Q: The target is DNA-directed RNA polymerase IV subunit 7 from Arabidopsis thaliana.

Target sequence: MFIKVKLPWDVTIPAEDMDTGLMLQRAIVIRLLEAFSKEKATKDLGYLITPTILENIGEGKIKEQTGEIQFPVVFNGICFKMFKGEIVHGVVHKVHKTGVFLKSGPYEIIYLSHMKMPGYEFIPGENPFFMNQYMSRIQIGARVRFVVLDTEWREAEKDFMALASIDGDNLGPF

Starting minibinder: MLTKKELAIKLLREIGASEEDIDLMIKYVAEIVKAKSLSEENEARKKLDKKVNKLELMLAWEDGNEEKLQALDEAIEALMDYYKSELKKQ

Co-folded model of the target and the binder:
Amino acid sequence: MFIKVKLPWDVTIPAEDMDTGLMLQRAIVIRLLEAFSKEKATKDLGYLITPTILENIGEGKIKEQTGEIQFPVVFNGICFKMFKGEIVHGVVHKVHKTGVFLKSGPYEIIYLSHMKMPGYEFIPGENPFFMNQYMSRIQIGARVRFVVLDTEWREAEKDFMALASIDGDNLGPF
Amino acid sequence: MLTKKELAIKLLREIGASEEDIDLMIKYVAEIVKAKSLSEENEARKKLDKKVNKLELMLAWEDGNEEKLQALDEAIEALMDYYKSELKKQ
């Protein structure tokens, strides 16, 4: 789900960018946007999507090691995180006989096992797919409504994966 | 040479399941096969599903783990077949 957050963030500016007040505020905003785009995700907030409103720029502090100036900033932003039990939409990008892999927003690794696809049978071929008795197909490009069974955070990669199911009412391809 | 139960245990070890989880999965499959009601069967399936989900979560991170995902399926089927055969002997 998309989450509105209020975040403290430390923005570091080279001393040369301190020439004017207007240029300073612009430099802080640019550096904030750059830092936000480089921080793919955090374990607690999920994926960092966009800052929205800059609320406050605090008093600058000189970093003695570098001579750079650090400003404590408070801003609002939007994050995306999947939670266990949540109903989510995704798109199939990979099909195996064991299940399918989906993408949903910033989540690129979502696994839907065939064991969580009641009524679906694997149909092999060059373009494999799963199909139920009503001729509904789960194939590459299919849009699927699923429930999140679990998620996992990888600290080294700074990303998440999710485990999906379509076992339940109003779940599956749509 | 190997019984289906022994084959399943071997496969689960090869994919990295803990001995505790292997023991629980065996127990839950036996409970599924021996269930006397739909309610008992469903409760045992939920317990097995939790262990299966843990293993799928562990395995689905990387390309090339398709063989291990298949081995998980094979192990569960082998356990099911084993306990169905044992039930018929009674």

A: All structures and binding effects here are model predictions, so experiments might show something different.

Q: The first step is V52L, in the binder's helix 3. What happens?

A: It is a predicted loss. V52 only grazes target M115 and K116, and with leucine the binder cannot be placed reliably, so the cause is unclear. The starting design remains the template, the best design so far.

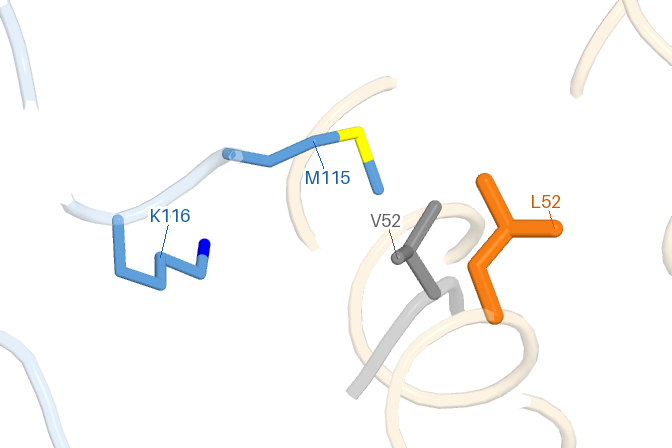
V52L near target M115 and K116, with the old side chain gray, the new one orange and target residues blue. The close-ups each come from a single predicted structure, whose polar contacts are dashed; only those that persist from model to model count as bonds in the text.

Q: What about Q70W, in helix 4?

A: It comes out far behind in the prediction and is dropped. Q70 lies against target K97 and hydrogen-bonds to it. Tryptophan gives no dependable pose, perhaps because its ring is too bulky for this polar spot.

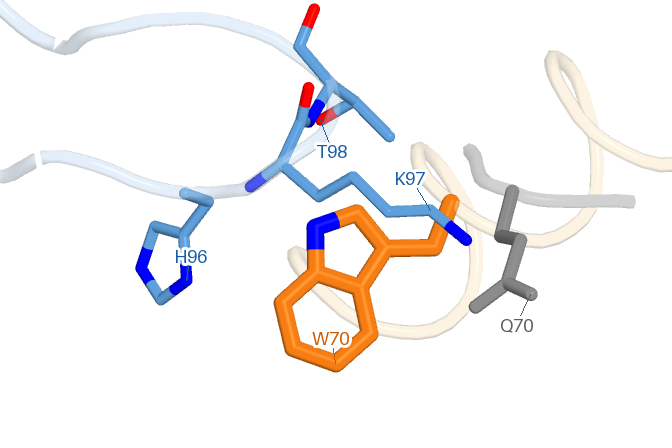
Q70W beside target H96, K97 and T98.

Q: And W61R+D63P, in helix 3 and the following loop?

A: The predicted loss is large, so neither is kept. W61 rests on target I109, E152, R154 and M161, while binder D63 forms a salt bridge with target K94. The mutant's placement is uncertain, and either mutation could be responsible.

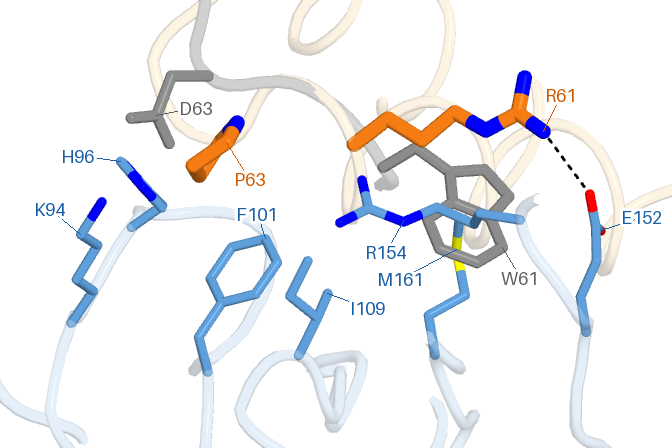
W61R+D63P with target K94, I109, E152, R154 and M161.

Q: How does L57V+W61Y, both in helix 3, fare?

A: It comes out behind in the prediction, and the template stays. Binder L57 touches target D150, M161 and L163, sharing M161 with binder W61. Shrinking both may loosen that packing, though there is no trustworthy pose to confirm it.

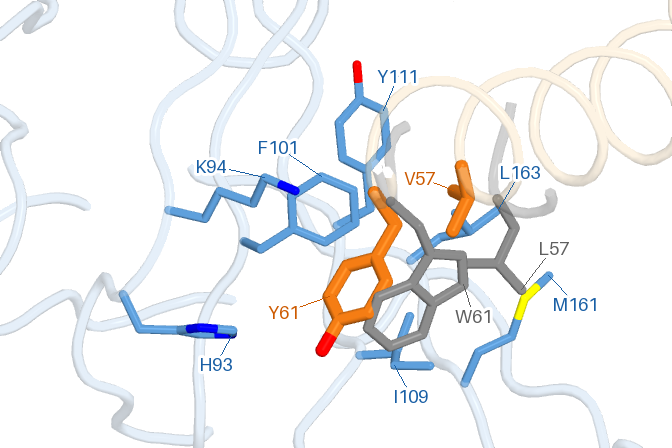
L57V+W61Y near target I109, M161 and L163, with the old binder laid onto the new pose.

Q: What does E56H do in helix 3?

A: It brings a large predicted loss and is discarded. E56 lies against target Y111, hydrogen-bonds to S113 and forms a salt bridge with K116. Histidine lacks the negative charge, which may be why no convincing pose emerges.

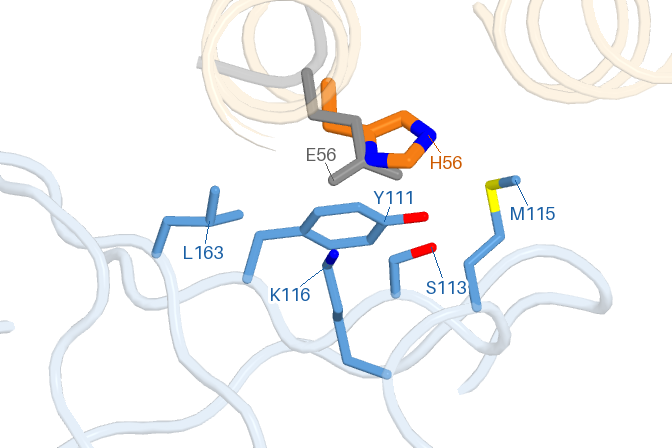
E56H among target Y111, S113 and K116.

Q: Back in helix 4, what about Q70L?

A: The prediction is about level, leaving the template unchanged. Leucine still touches target K97 but cannot make glutamine's hydrogen bond, suggesting that this bond adds little.

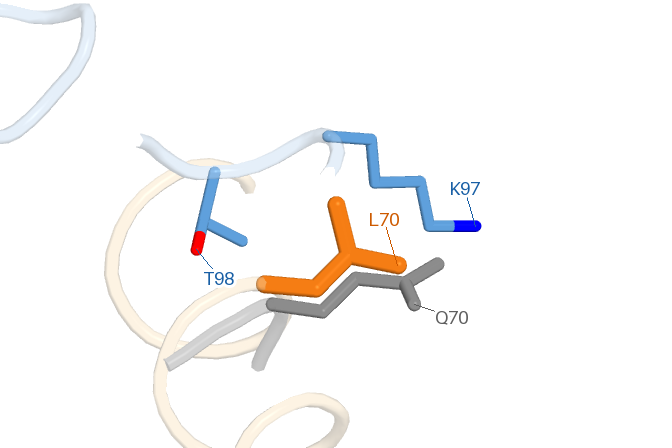
Q70L beside target K97 and T98.

Q: And V52I+Q70E, spanning helices 3 and 4?

A: This is a large predicted gain, and it becomes the template. Binder I52 settles against target M115, which valine only brushed. Binder E70 contacts target H96, K97 and T98, with a hydrogen bond to H96 and a salt bridge to K97. Fuller hydrophobic contact and charge pairing are both plausible contributors, but this step cannot separate them.

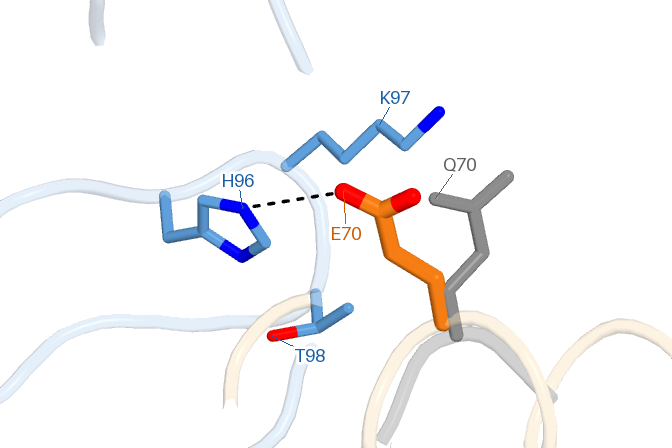
Q70E beside target H96, K97 and T98.

Q: What comes of A60I, in helix 3?

A: It comes out ahead in the prediction and joins the template. Alanine reaches only target Y111, whereas isoleucine also meets F101, I109 and M161, probably filling this hydrophobic patch better. Next door, binder W61 leaves target I109 and gains a backbone hydrogen bond to target R154.

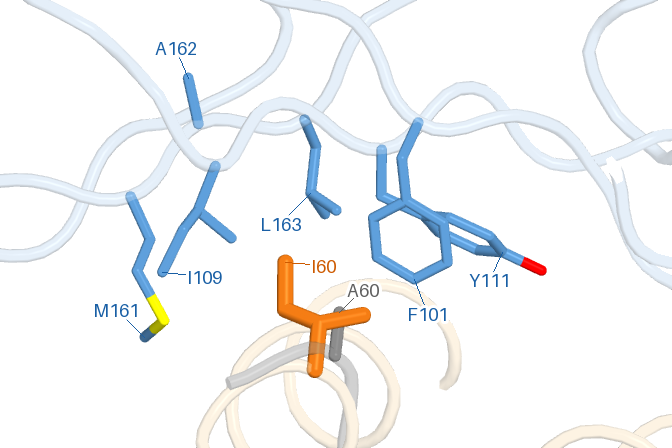
A60I among target F101, I109, Y111 and M161.

Q: How about D73Q, in helix 4?

A: There is little predicted change, so D73 stays. Aspartate touches and hydrogen-bonds to target H114. Glutamine instead bonds to target S113 and the T98 backbone, and lies against T98 and M115. Losses elsewhere, including binder I60's contact with target I109, may offset these additions.

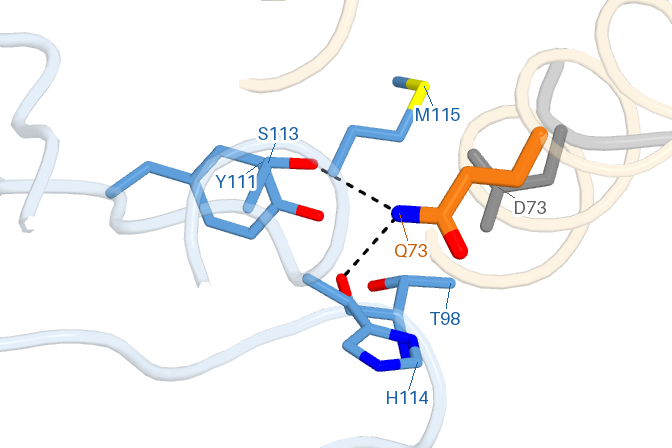
D73Q with target T98, S113, H114 and M115.

Q: What happens with E56Y+L69Q, in helices 3 and 4?

A: A large predicted loss rules the pair out. It removes the charge that pairs with target K116 and puts a polar group where binder L69 meets target T98 and Y111. Either could hurt, and the new pose is too uncertain to interpret.

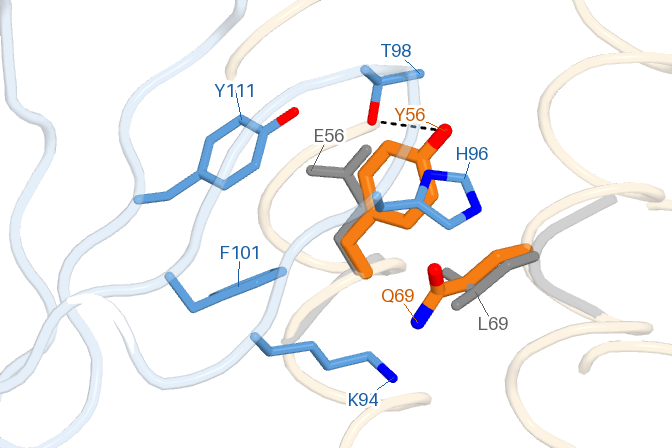
E56Y+L69Q near target T98, F101 and Y111, with the old binder laid onto the new pose.

Q: And I60A+L69F, in the same helices?

A: The pair comes out behind in the prediction and is not kept. Binder F69 retains leucine's contacts with target T98 and Y111 and adds F101, but binder A60 only skims the patch that isoleucine covered. The earlier gain from A60I points to the reversal as a likely cause, while phenylalanine's own effect is unknown.

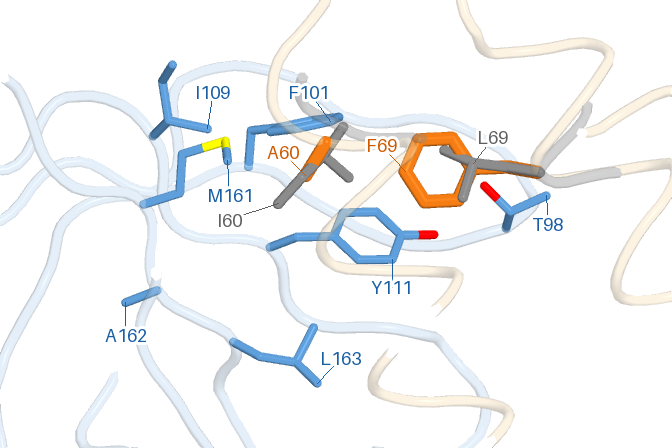
I60A+L69F among target T98, F101, I109, Y111 and M161.

Q: What does I60K do in helix 3?

A: It gives a predicted loss, so I60 remains. Lysine finds no lasting contact with the target, and binder E56 loses its hydrogen bond to target S113. A charged tip probably suits the hydrophobic patch poorly.

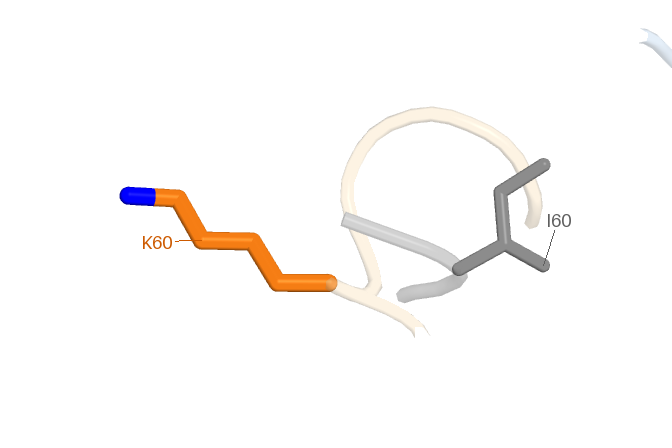
I60K with the old binder laid onto the new pose and no target residue close enough to draw.

Q: How does N53M+E56Y, both in helix 3, compare?

A: It comes out far behind in the prediction, and the template holds. Binder N53 hydrogen-bonds to target K116 and touches L163, so this pair replaces both polar partners of that lysine. That may explain why the binder has no reliable placement.

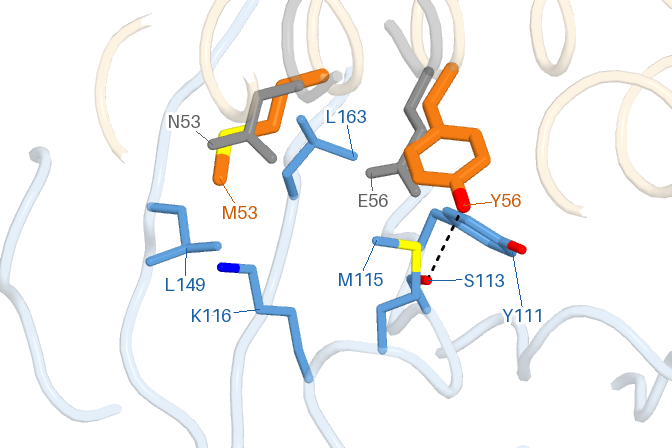
N53M+E56Y near target Y111, S113, K116 and L163.

Q: What about V29A+E70Q, in helices 2 and 4?

A: The prediction hardly moves, and neither is adopted. Binder position 29 has no stable target contact with either side chain. Binder Q70 gives up the salt bridge and only grazes target K97 and T98, which cautions against crediting E70 alone for the gain from V52I+Q70E.

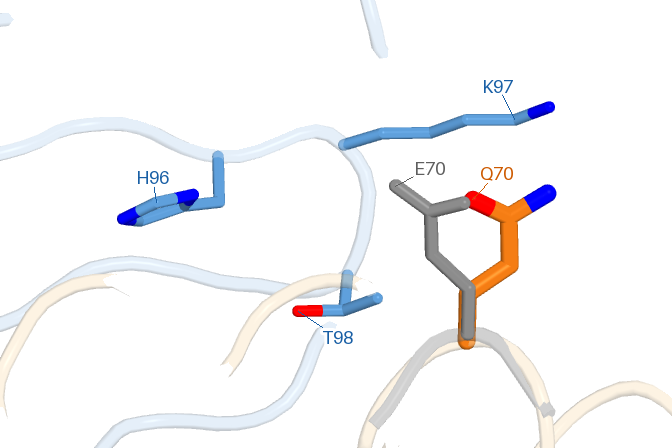
E70Q beside target H96, K97 and T98.

Q: And E56Y by itself?

A: The result is a large predicted loss, so E56 stays. Tyrosine still touches target Y111 and L163 and hydrogen-bonds to S113, but the salt bridge to K116 disappears, as does binder N53's bond to that lysine. Together with E56H, this suggests that the negative charge matters. Tyrosine alone could also account for both paired losses that include it.

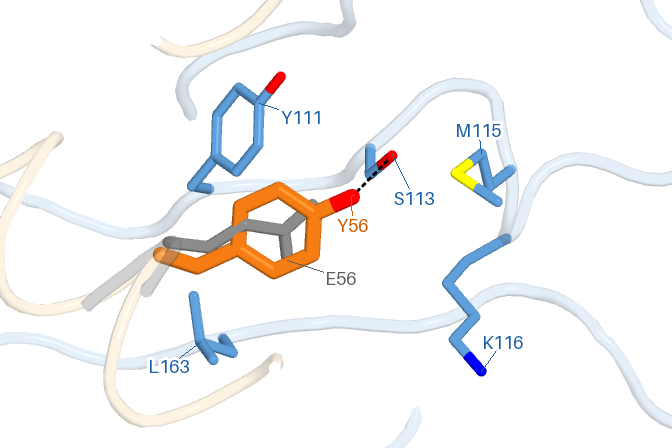
E56Y among target Y111, S113, K116 and L163.

Q: What comes of W61Q, in helix 3?

A: It yields a predicted gain and enters the template. Glutamine keeps tryptophan's contact with target M161 but loses those with R154, while binder D73 picks up target T98. The contacts do not readily explain the gain, though a large ring appears unnecessary here.

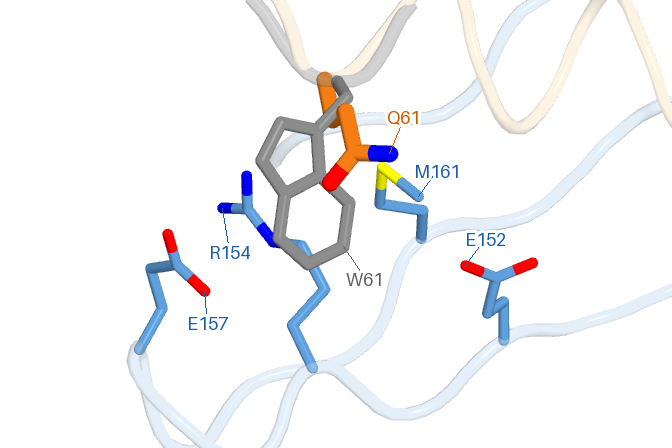
W61Q near target E152, R154 and M161.

Q: How about I60A+E70D, in helices 3 and 4?

A: This comes out behind in the prediction and is set aside. Binder A60 retains only target Y111 from the hydrophobic patch. Binder D70 preserves the salt bridge to target K97 but no longer reaches T98. Reduced packing at position 60 fits the earlier steps, although the shorter acid may contribute.

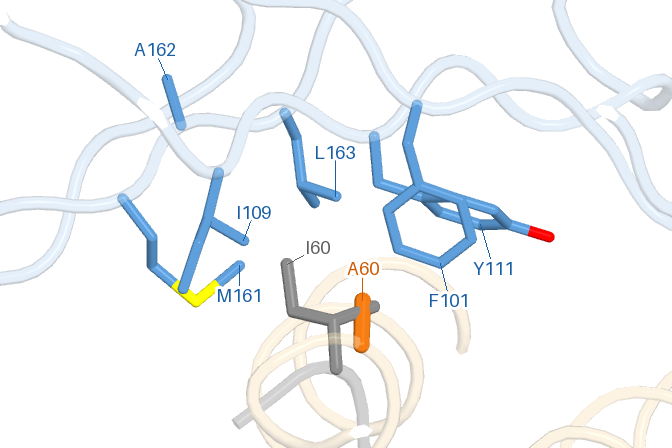
I60A among target F101, I109, Y111 and M161.

Q: What does L69I do in helix 4?

A: It causes a large predicted loss, so L69 is retained. Isoleucine keeps target T98 but loses Y111. Binder I52 also leaves target M115, and binder E56 loses its bond to target S113. Branching closer to the backbone may shift how both helices sit.

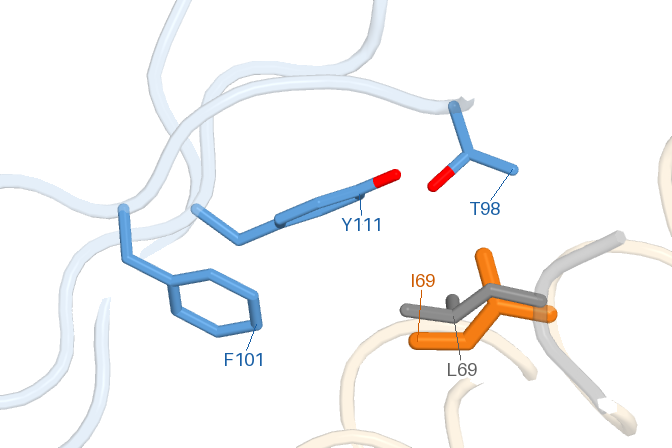
L69I beside target T98, F101 and Y111.

Q: And T3S, in the loop at the binder's start?

A: It is roughly a tie in the prediction, and the template stands. Neither threonine nor serine makes persistent contact with the target.

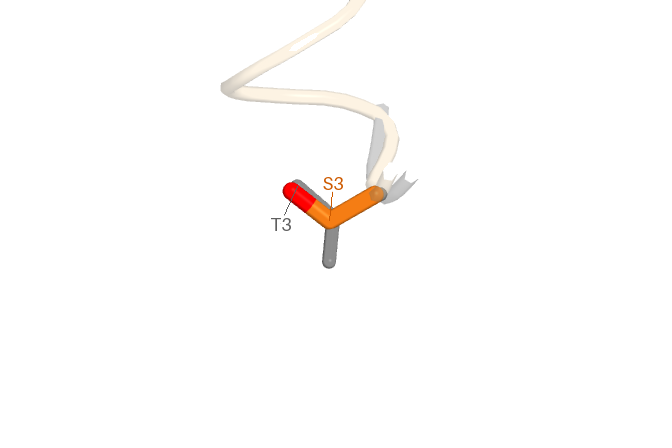
T3S, with no target residue close enough to draw.

Q: Which design is best overall?

A: The template carrying V52I+A60I+W61Q+Q70E comes out far ahead of the start in the prediction, with a confidently modelled interface.

Final sequence: MLTKKELAIKLLREIGASEEDIDLMIKYVAEIVKAKSLSEENEARKKLDKKINKLELMLIQEDGNEEKLEALDEAIEALMDYYKSELKKQ

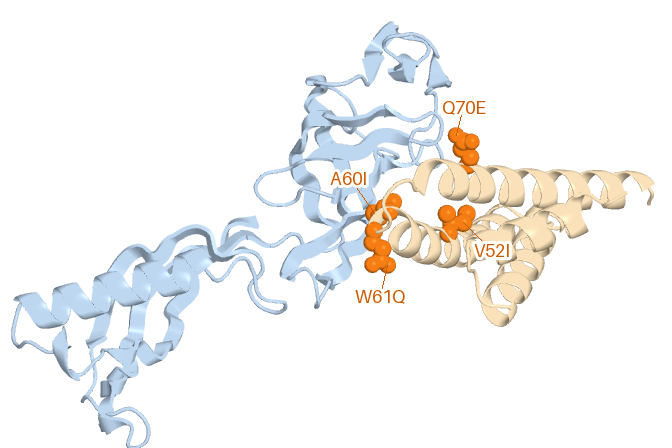
The final complex, with the target pale blue, the binder pale orange and side chains that differ from the start as orange spheres.

Q: What does this target want from a binder?

A: The predictions favor hydrophobic packing from helices 3 and 4, flanked by polar partners. Binder I60 covers target F101, I109, Y111 and M161, and binder L69 has the shape to reach target T98 and Y111. Binder I52 and L57 add contacts with target M115 and L163 respectively, though their separate contributions are not isolated.

Among polar residues, the clearest preference is for glutamate at binder position 56, facing target S113 and K116 with binder N53 alongside. Glutamine is favored over tryptophan at binder position 61. Binder E70 and D73 meet target K97 and H114, but both positions appear to tolerate glutamine.

The predictions argue against histidine or tyrosine at binder position 56, alanine or lysine at 60, tryptophan at 70, leucine at 52 and isoleucine at 69. Those last two suggest that side-chain shape matters even when hydrophobic character is preserved.